Antibody mutations against a bacterial Mop domain-containing protein

The starting design was an antibody Fv, made of a heavy chain (HC) and a light chain (LC), set against a helix of a bacterial Mop domain-containing protein.

Target: MSHLPVSARNQLRGIVEDIRTEGLLAQVRLRVGNELITAVVTREAVEELGLAKGQPAIALIKSTEVLLARDGS

Starting design: VH: QVQLVESGPALVKPTQTLTLTCSFSGFGYGLMYMRISWIRQPPGKALEWLALIDWSDNKFYSSSLKTRLTISKDTSKSQVVLTMTNMDPVDTATYYCARLMNLIDDGSLVPYLWGRGTLVTVSS VL: QPVLTQPPSASGTPGQRVTISCSGSSSNIGALSVSWYQQVPGTAPKLLIYGNNRRRSGVPDRFSGSKSATSASLAISGLQSEDEADYYCAAGDSSLPGVTVFGGGTKLTVL

All structures and binding effects here were computed, not measured. Numbering is sequential along each chain, and residues without an HC or LC label are the target's.

CDR-H3 lay along the helix. HC N102 and HC I104 hydrogen-bonded to E47 through their backbones, HC D105 paired with R43, and HC R99 bonded to the backbone of E48. From CDR-L2, LC R54 formed a salt bridge with E47, and LC R56 with E44 and E48. Further out, HC Y29, HC Y33 and HC W55 rested on L4, P56 and Q55, respectively.

The first mutant, HC N102Y + LC R54H, left computed binding about level. The tyrosine kept the backbone bond to E47 and reached G50 and A52, while HC R35 gained a bond to the G50 backbone. The histidine gave up the E47 salt bridge, so gains and losses may have cancelled. The start remained the running best.

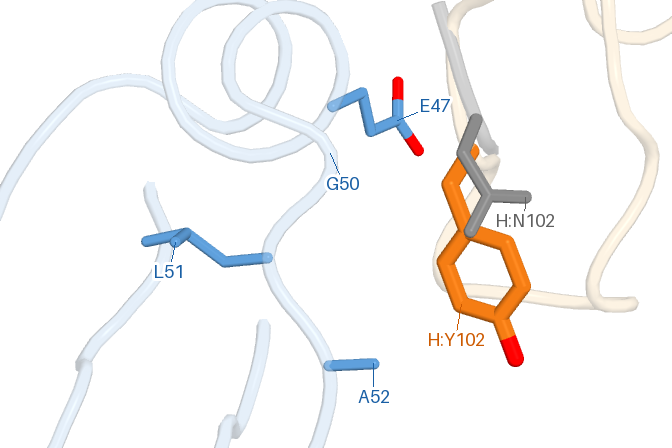
HC N102Y near E47, G50 and A52, with the old side chain gray, the new one orange and target residues blue. The close-ups each come from a single predicted structure, whose polar contacts are dashed; the discussion ignores those that don't recur across predictions.

HC Y29F + LC R56G was predicted to destabilize the complex severely. No reliable pose emerged. Phenylalanine preserved the ring that had touched L4, whereas glycine could replace neither salt bridge to E44 and E48, making it the likelier culprit.

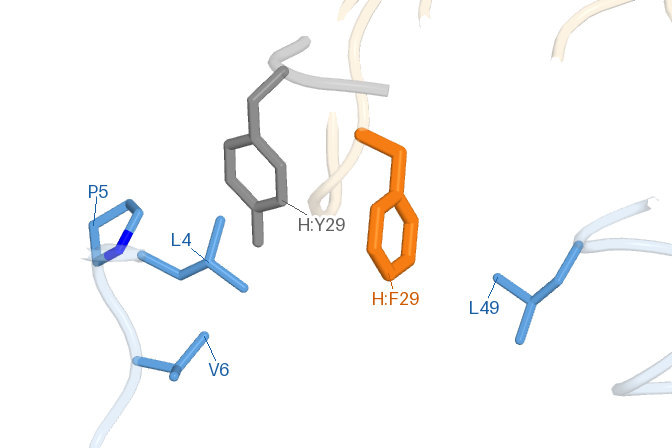
HC Y29F overlaid on the earlier pose, near L4 and P5.

HC D105P + LC Y50F came out far behind in the prediction. The model could not place it with confidence. Proline removed the charge that paired with R43 and may have strained CDR-H3, while phenylalanine lacked the hydroxyl that bonded to E44.

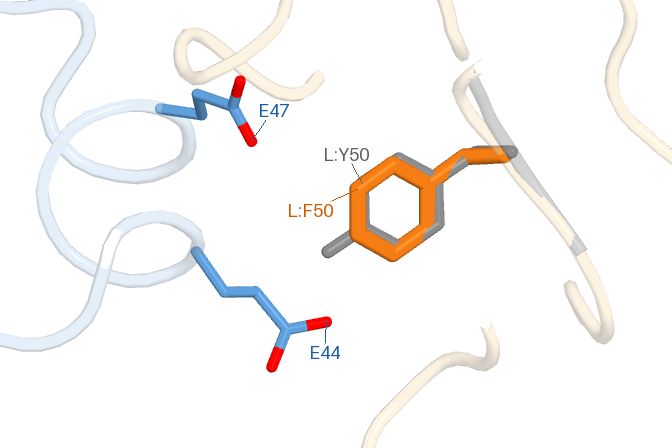
LC Y50F overlaid on the earlier pose, beside E44 and E47.

HC N102L + HC Y112F brought a predicted gain and became the running best. Leucine retained the backbone bond to E47 and settled against G50, whose lack of a side chain leaves room for a close approach. HC R35 bonded to the G50 backbone, and HC W55 reached P56. The phenylalanine lay against E48, as tyrosine had.

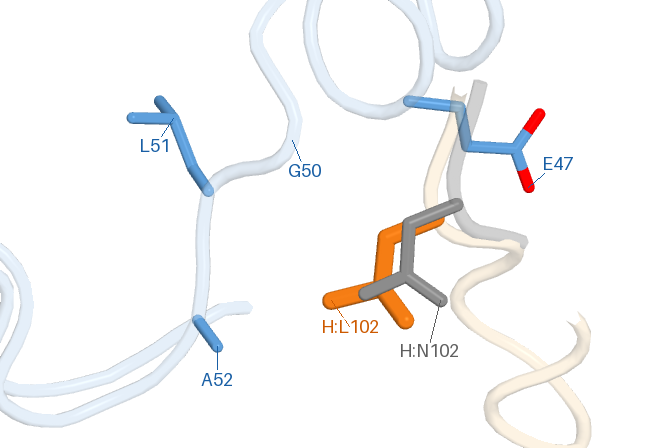
HC N102L beside E47, G50, L51 and A52.

With HC Y33D + LC R56L, computed binding fell sharply. Its pose was unresolved. Aspartate offered a small charged group where a ring had covered the nonpolar P56, and leucine could not pair with E44 or E48. Either could have been costly.

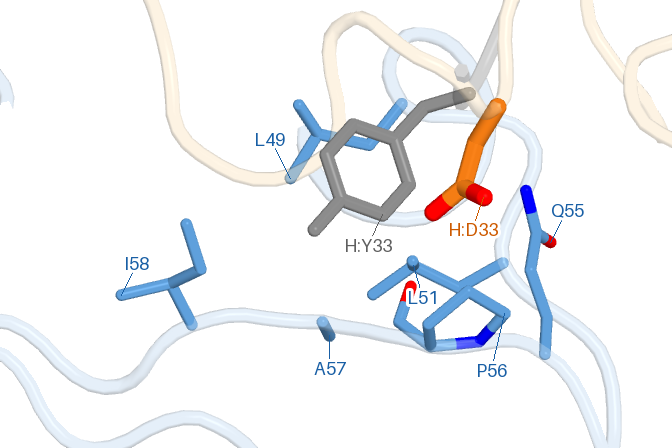
HC Y33D overlaid on the earlier pose, near Q55, P56 and I58.

HC F112Y + LC G92N made little predicted difference and was not kept. Either ring sat against E48, and LC position 92 had no lasting contact before or after. This hinted that the earlier gain owed more to HC L102 than to removing a hydroxyl.

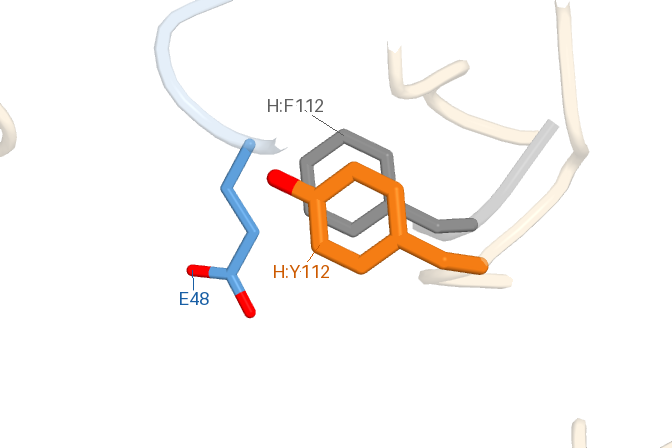
HC F112Y next to E48.

HC Y29Q + HC M101R was expected to be a much weaker binder. No dependable structure was obtained. HC Y29 had only grazed the target in the running best, but HC M101 had lain against E47 and E48. Arginine might seem to suit those acids, yet it may have crowded a region already served by several arginines.

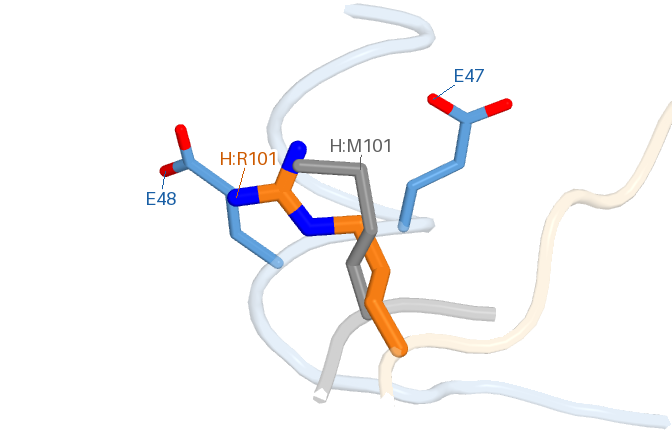
HC M101R with E47 and E48.

HC I104L + LC R56L gave a predicted loss. HC L104 kept the contacts with T21, V46 and E47 and added I19, but HC M101 and HC L103 slipped off E47. LC L56 lost both salt bridges and found nothing in their place, which probably outweighed any extra packing.

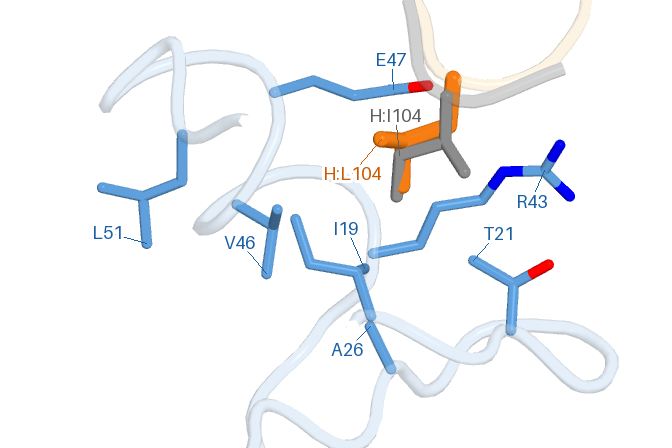
HC I104L among I19, T21, V46 and E47.

LC Y50I + LC S57D was predicted to stabilize the complex, and it took over as the running best. The contacts did not explain this. Isoleucine, at a framework position, gave up the hydrogen bond to E44, and aspartate put a negative charge near that same glutamate, which serine had only brushed. The hydrogen bond, at least, appeared dispensable.

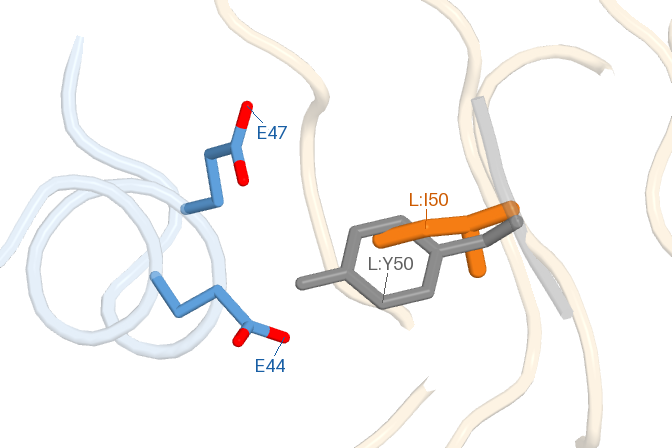
LC Y50I beside E44 and E47.

Computed binding was essentially unchanged by HC G30N + HC M32T. Neither CDR-H1 position engaged the target steadily, with old or new side chains, and the running best stayed.

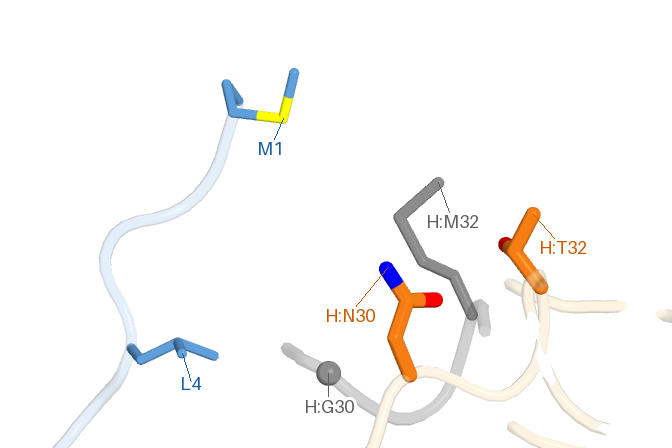
HC G30N and HC M32T, shown with M1 and L4.

For HC L100R + HC F112Y, the predicted loss was large. The mutant had no trustworthy pose. Tyrosine had already been tolerated at HC position 112, so suspicion fell on the arginine. HC L100 had scarcely reached E48 and may have mattered more for the shape of CDR-H3.

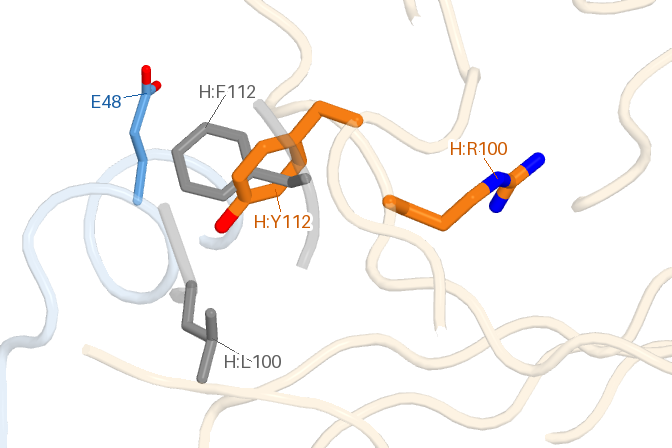
HC L100R and HC F112Y near E48.

HC L103F + LC D57N came out behind in the prediction. Leucine had rested on E47, whereas the bulkier ring only skimmed it, perhaps fitting less well. Asparagine removed the like charge beside E44, but any relief was not enough.

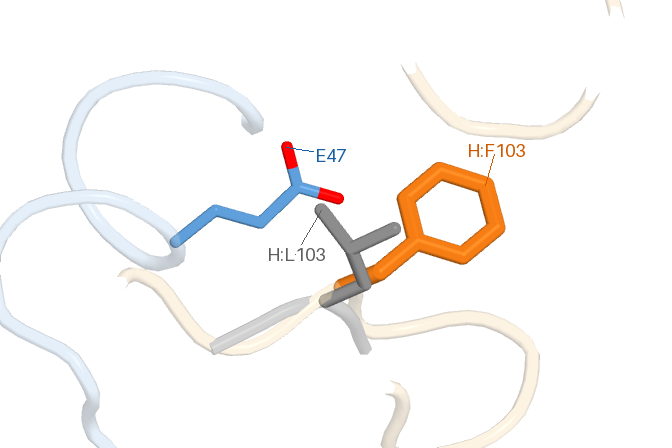
HC L103F beside E47.

HC G30S + HC L102A lowered computed binding. HC position 30 remained out of steady contact. Alanine kept the backbone bond to E47 but was too short to reach G50, and the bond from HC R35 to G50 also disappeared, suggesting that the larger side chain had helped hold this edge together.

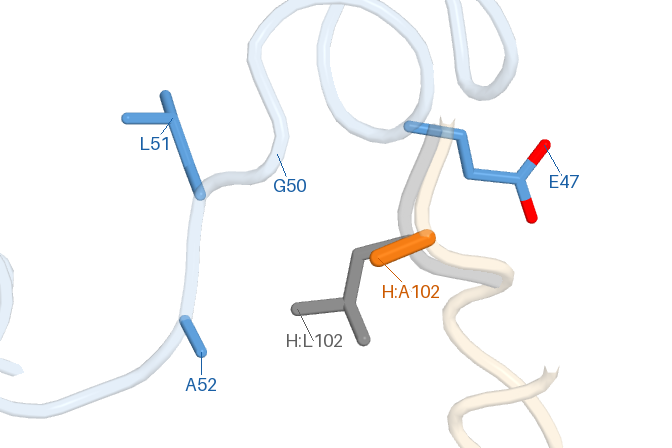
HC L102A with E47, G50, L51 and A52.

HC W55H + LC G92N came out ahead in the prediction and became the running best. In CDR-H2, tryptophan had leaned on Q55 and P56. The smaller, polar histidine let go of P56 but stayed against Q55 and hydrogen-bonded to it. LC N92 again made no lasting contact, so the histidine was the likelier source, though it was never tested alone.

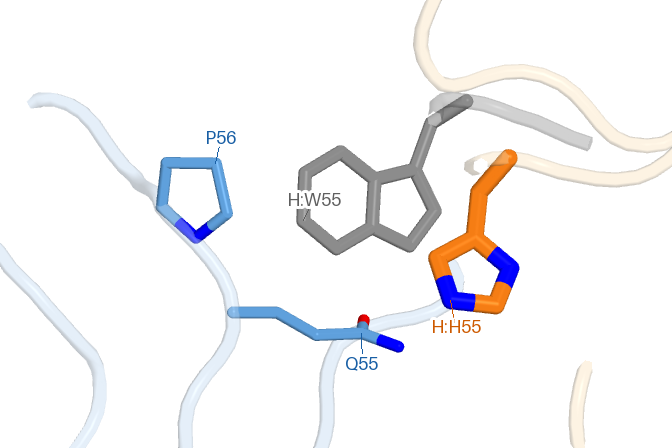
HC W55H next to Q55 and P56.

HC Y29V + HC F112D was expected to bind more weakly. Valine fell short of L4 and P5, which tyrosine had covered. Aspartate replaced a ring against E48 with a presumably repulsive charge, and HC R99 lost its bond to the E48 backbone.

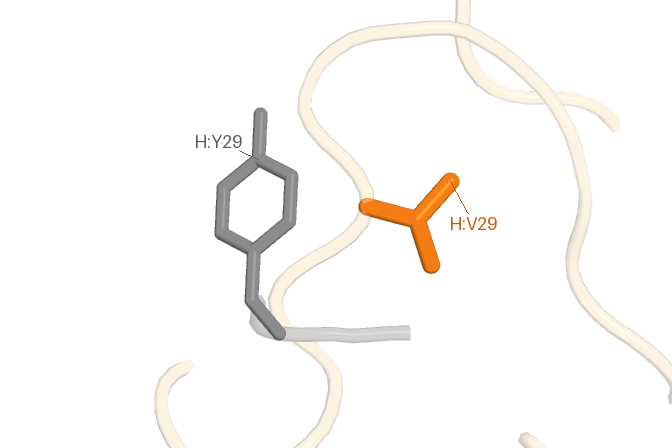
HC Y29V, with the old binder overlaid on the new pose.

HC L102V + HC F112H was predicted to destabilize the complex. Both new residues kept their predecessors' contacts, but the bond from HC R35 to G50 went, as did the packing of HC Y29 on L4 and HC H55 on Q55. The shorter, branched valine may have seated the loop differently, though histidine could have contributed.

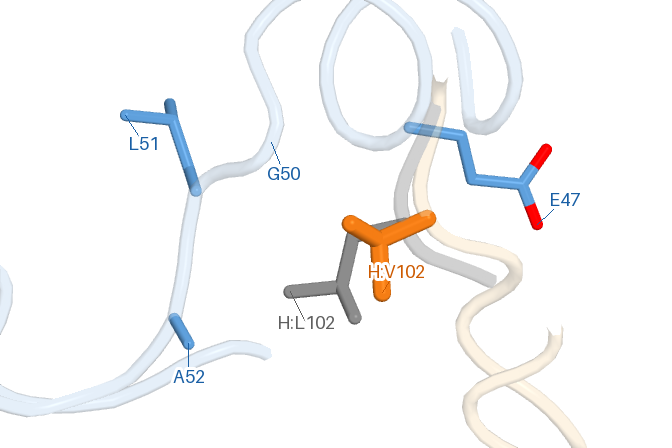
HC L102V near E47, G50, L51 and A52.

Computed binding dropped steeply with HC I104T + LC R54Q. Threonine added a hydrogen bond to E47 but lost the nonpolar contact with V46. Glutamine abandoned both the E47 salt bridge and the packing against R43. That bridge had been lost in the first mutant without net cost, which cast some suspicion on the polar threonine.

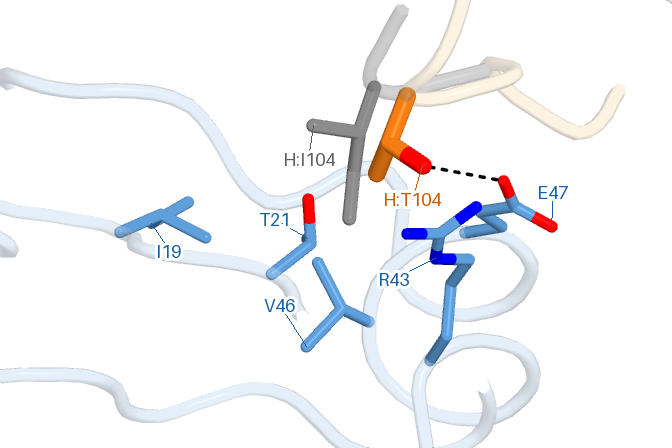
HC I104T among T21, V46 and E47.

HC R99G + HC L103A finished far behind in the prediction. Its placement was uncertain. Glycine removed the side chain that bonded to the E48 backbone and may have loosened the base of CDR-H3, while alanine trimmed a leucine that by then only brushed E47.

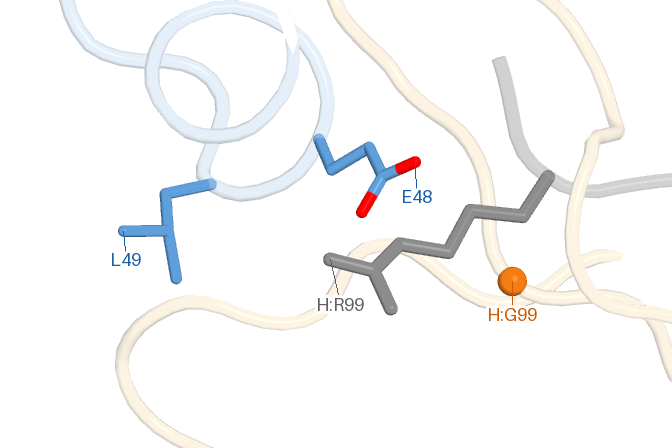
HC R99G near E48 and L49.

The overall best carried HC W55H + HC N102L + HC Y112F + LC Y50I + LC S57D + LC G92N. It was predicted to bind far better than the start, with moderate confidence in the modelled interface.

Final design: VH: QVQLVESGPALVKPTQTLTLTCSFSGFGYGLMYMRISWIRQPPGKALEWLALIDHSDNKFYSSSLKTRLTISKDTSKSQVVLTMTNMDPVDTATYYCARLMLLIDDGSLVPFLWGRGTLVTVSS VL: QPVLTQPPSASGTPGQRVTISCSGSSSNIGALSVSWYQQVPGTAPKLLIIGNNRRRDGVPDRFSGSKSATSASLAISGLQSEDEADYYCAANDSSLPGVTVFGGGTKLTVL

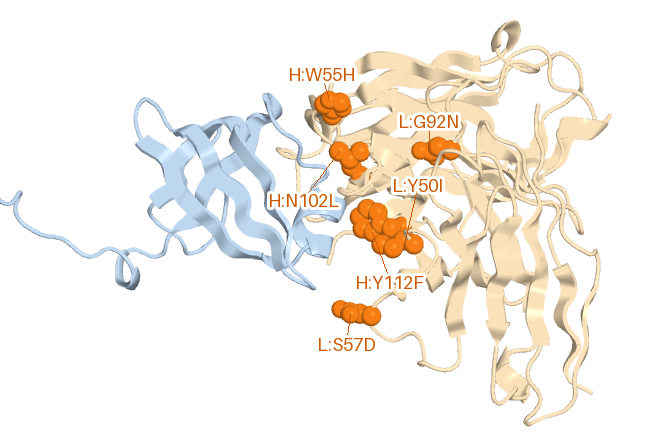
The final complex, with the target pale blue, the binder pale orange and the changed side chains as orange spheres.

Because mutations came in pairs, single-position lessons were inferences. The predictions favored a binder that met the acidic helix with LC R56 at E44 and E48 and LC R54 at E47, while HC D105 answered R43. They favored backbone bonds from HC positions 102 and 104 to E47, with HC R99 and HC R35 holding the backbones of E48 and G50.

Around that polar core, they favored leucine at HC 102 against G50, a hydrophobic side chain at HC 104 against T21 and V46, methionine at HC 101, and phenylalanine or tyrosine at HC 112. At the rim, they favored tyrosines at HC 29 and HC 33 and a hydrogen-bonding histidine at HC 55. The changes to avoid, by these predictions, were removing LC R56 or HC R99, shortening HC L102, making HC I104 polar, replacing contact rings with aspartate, and adding arginines to CDR-H3 simply because the helix is acidic.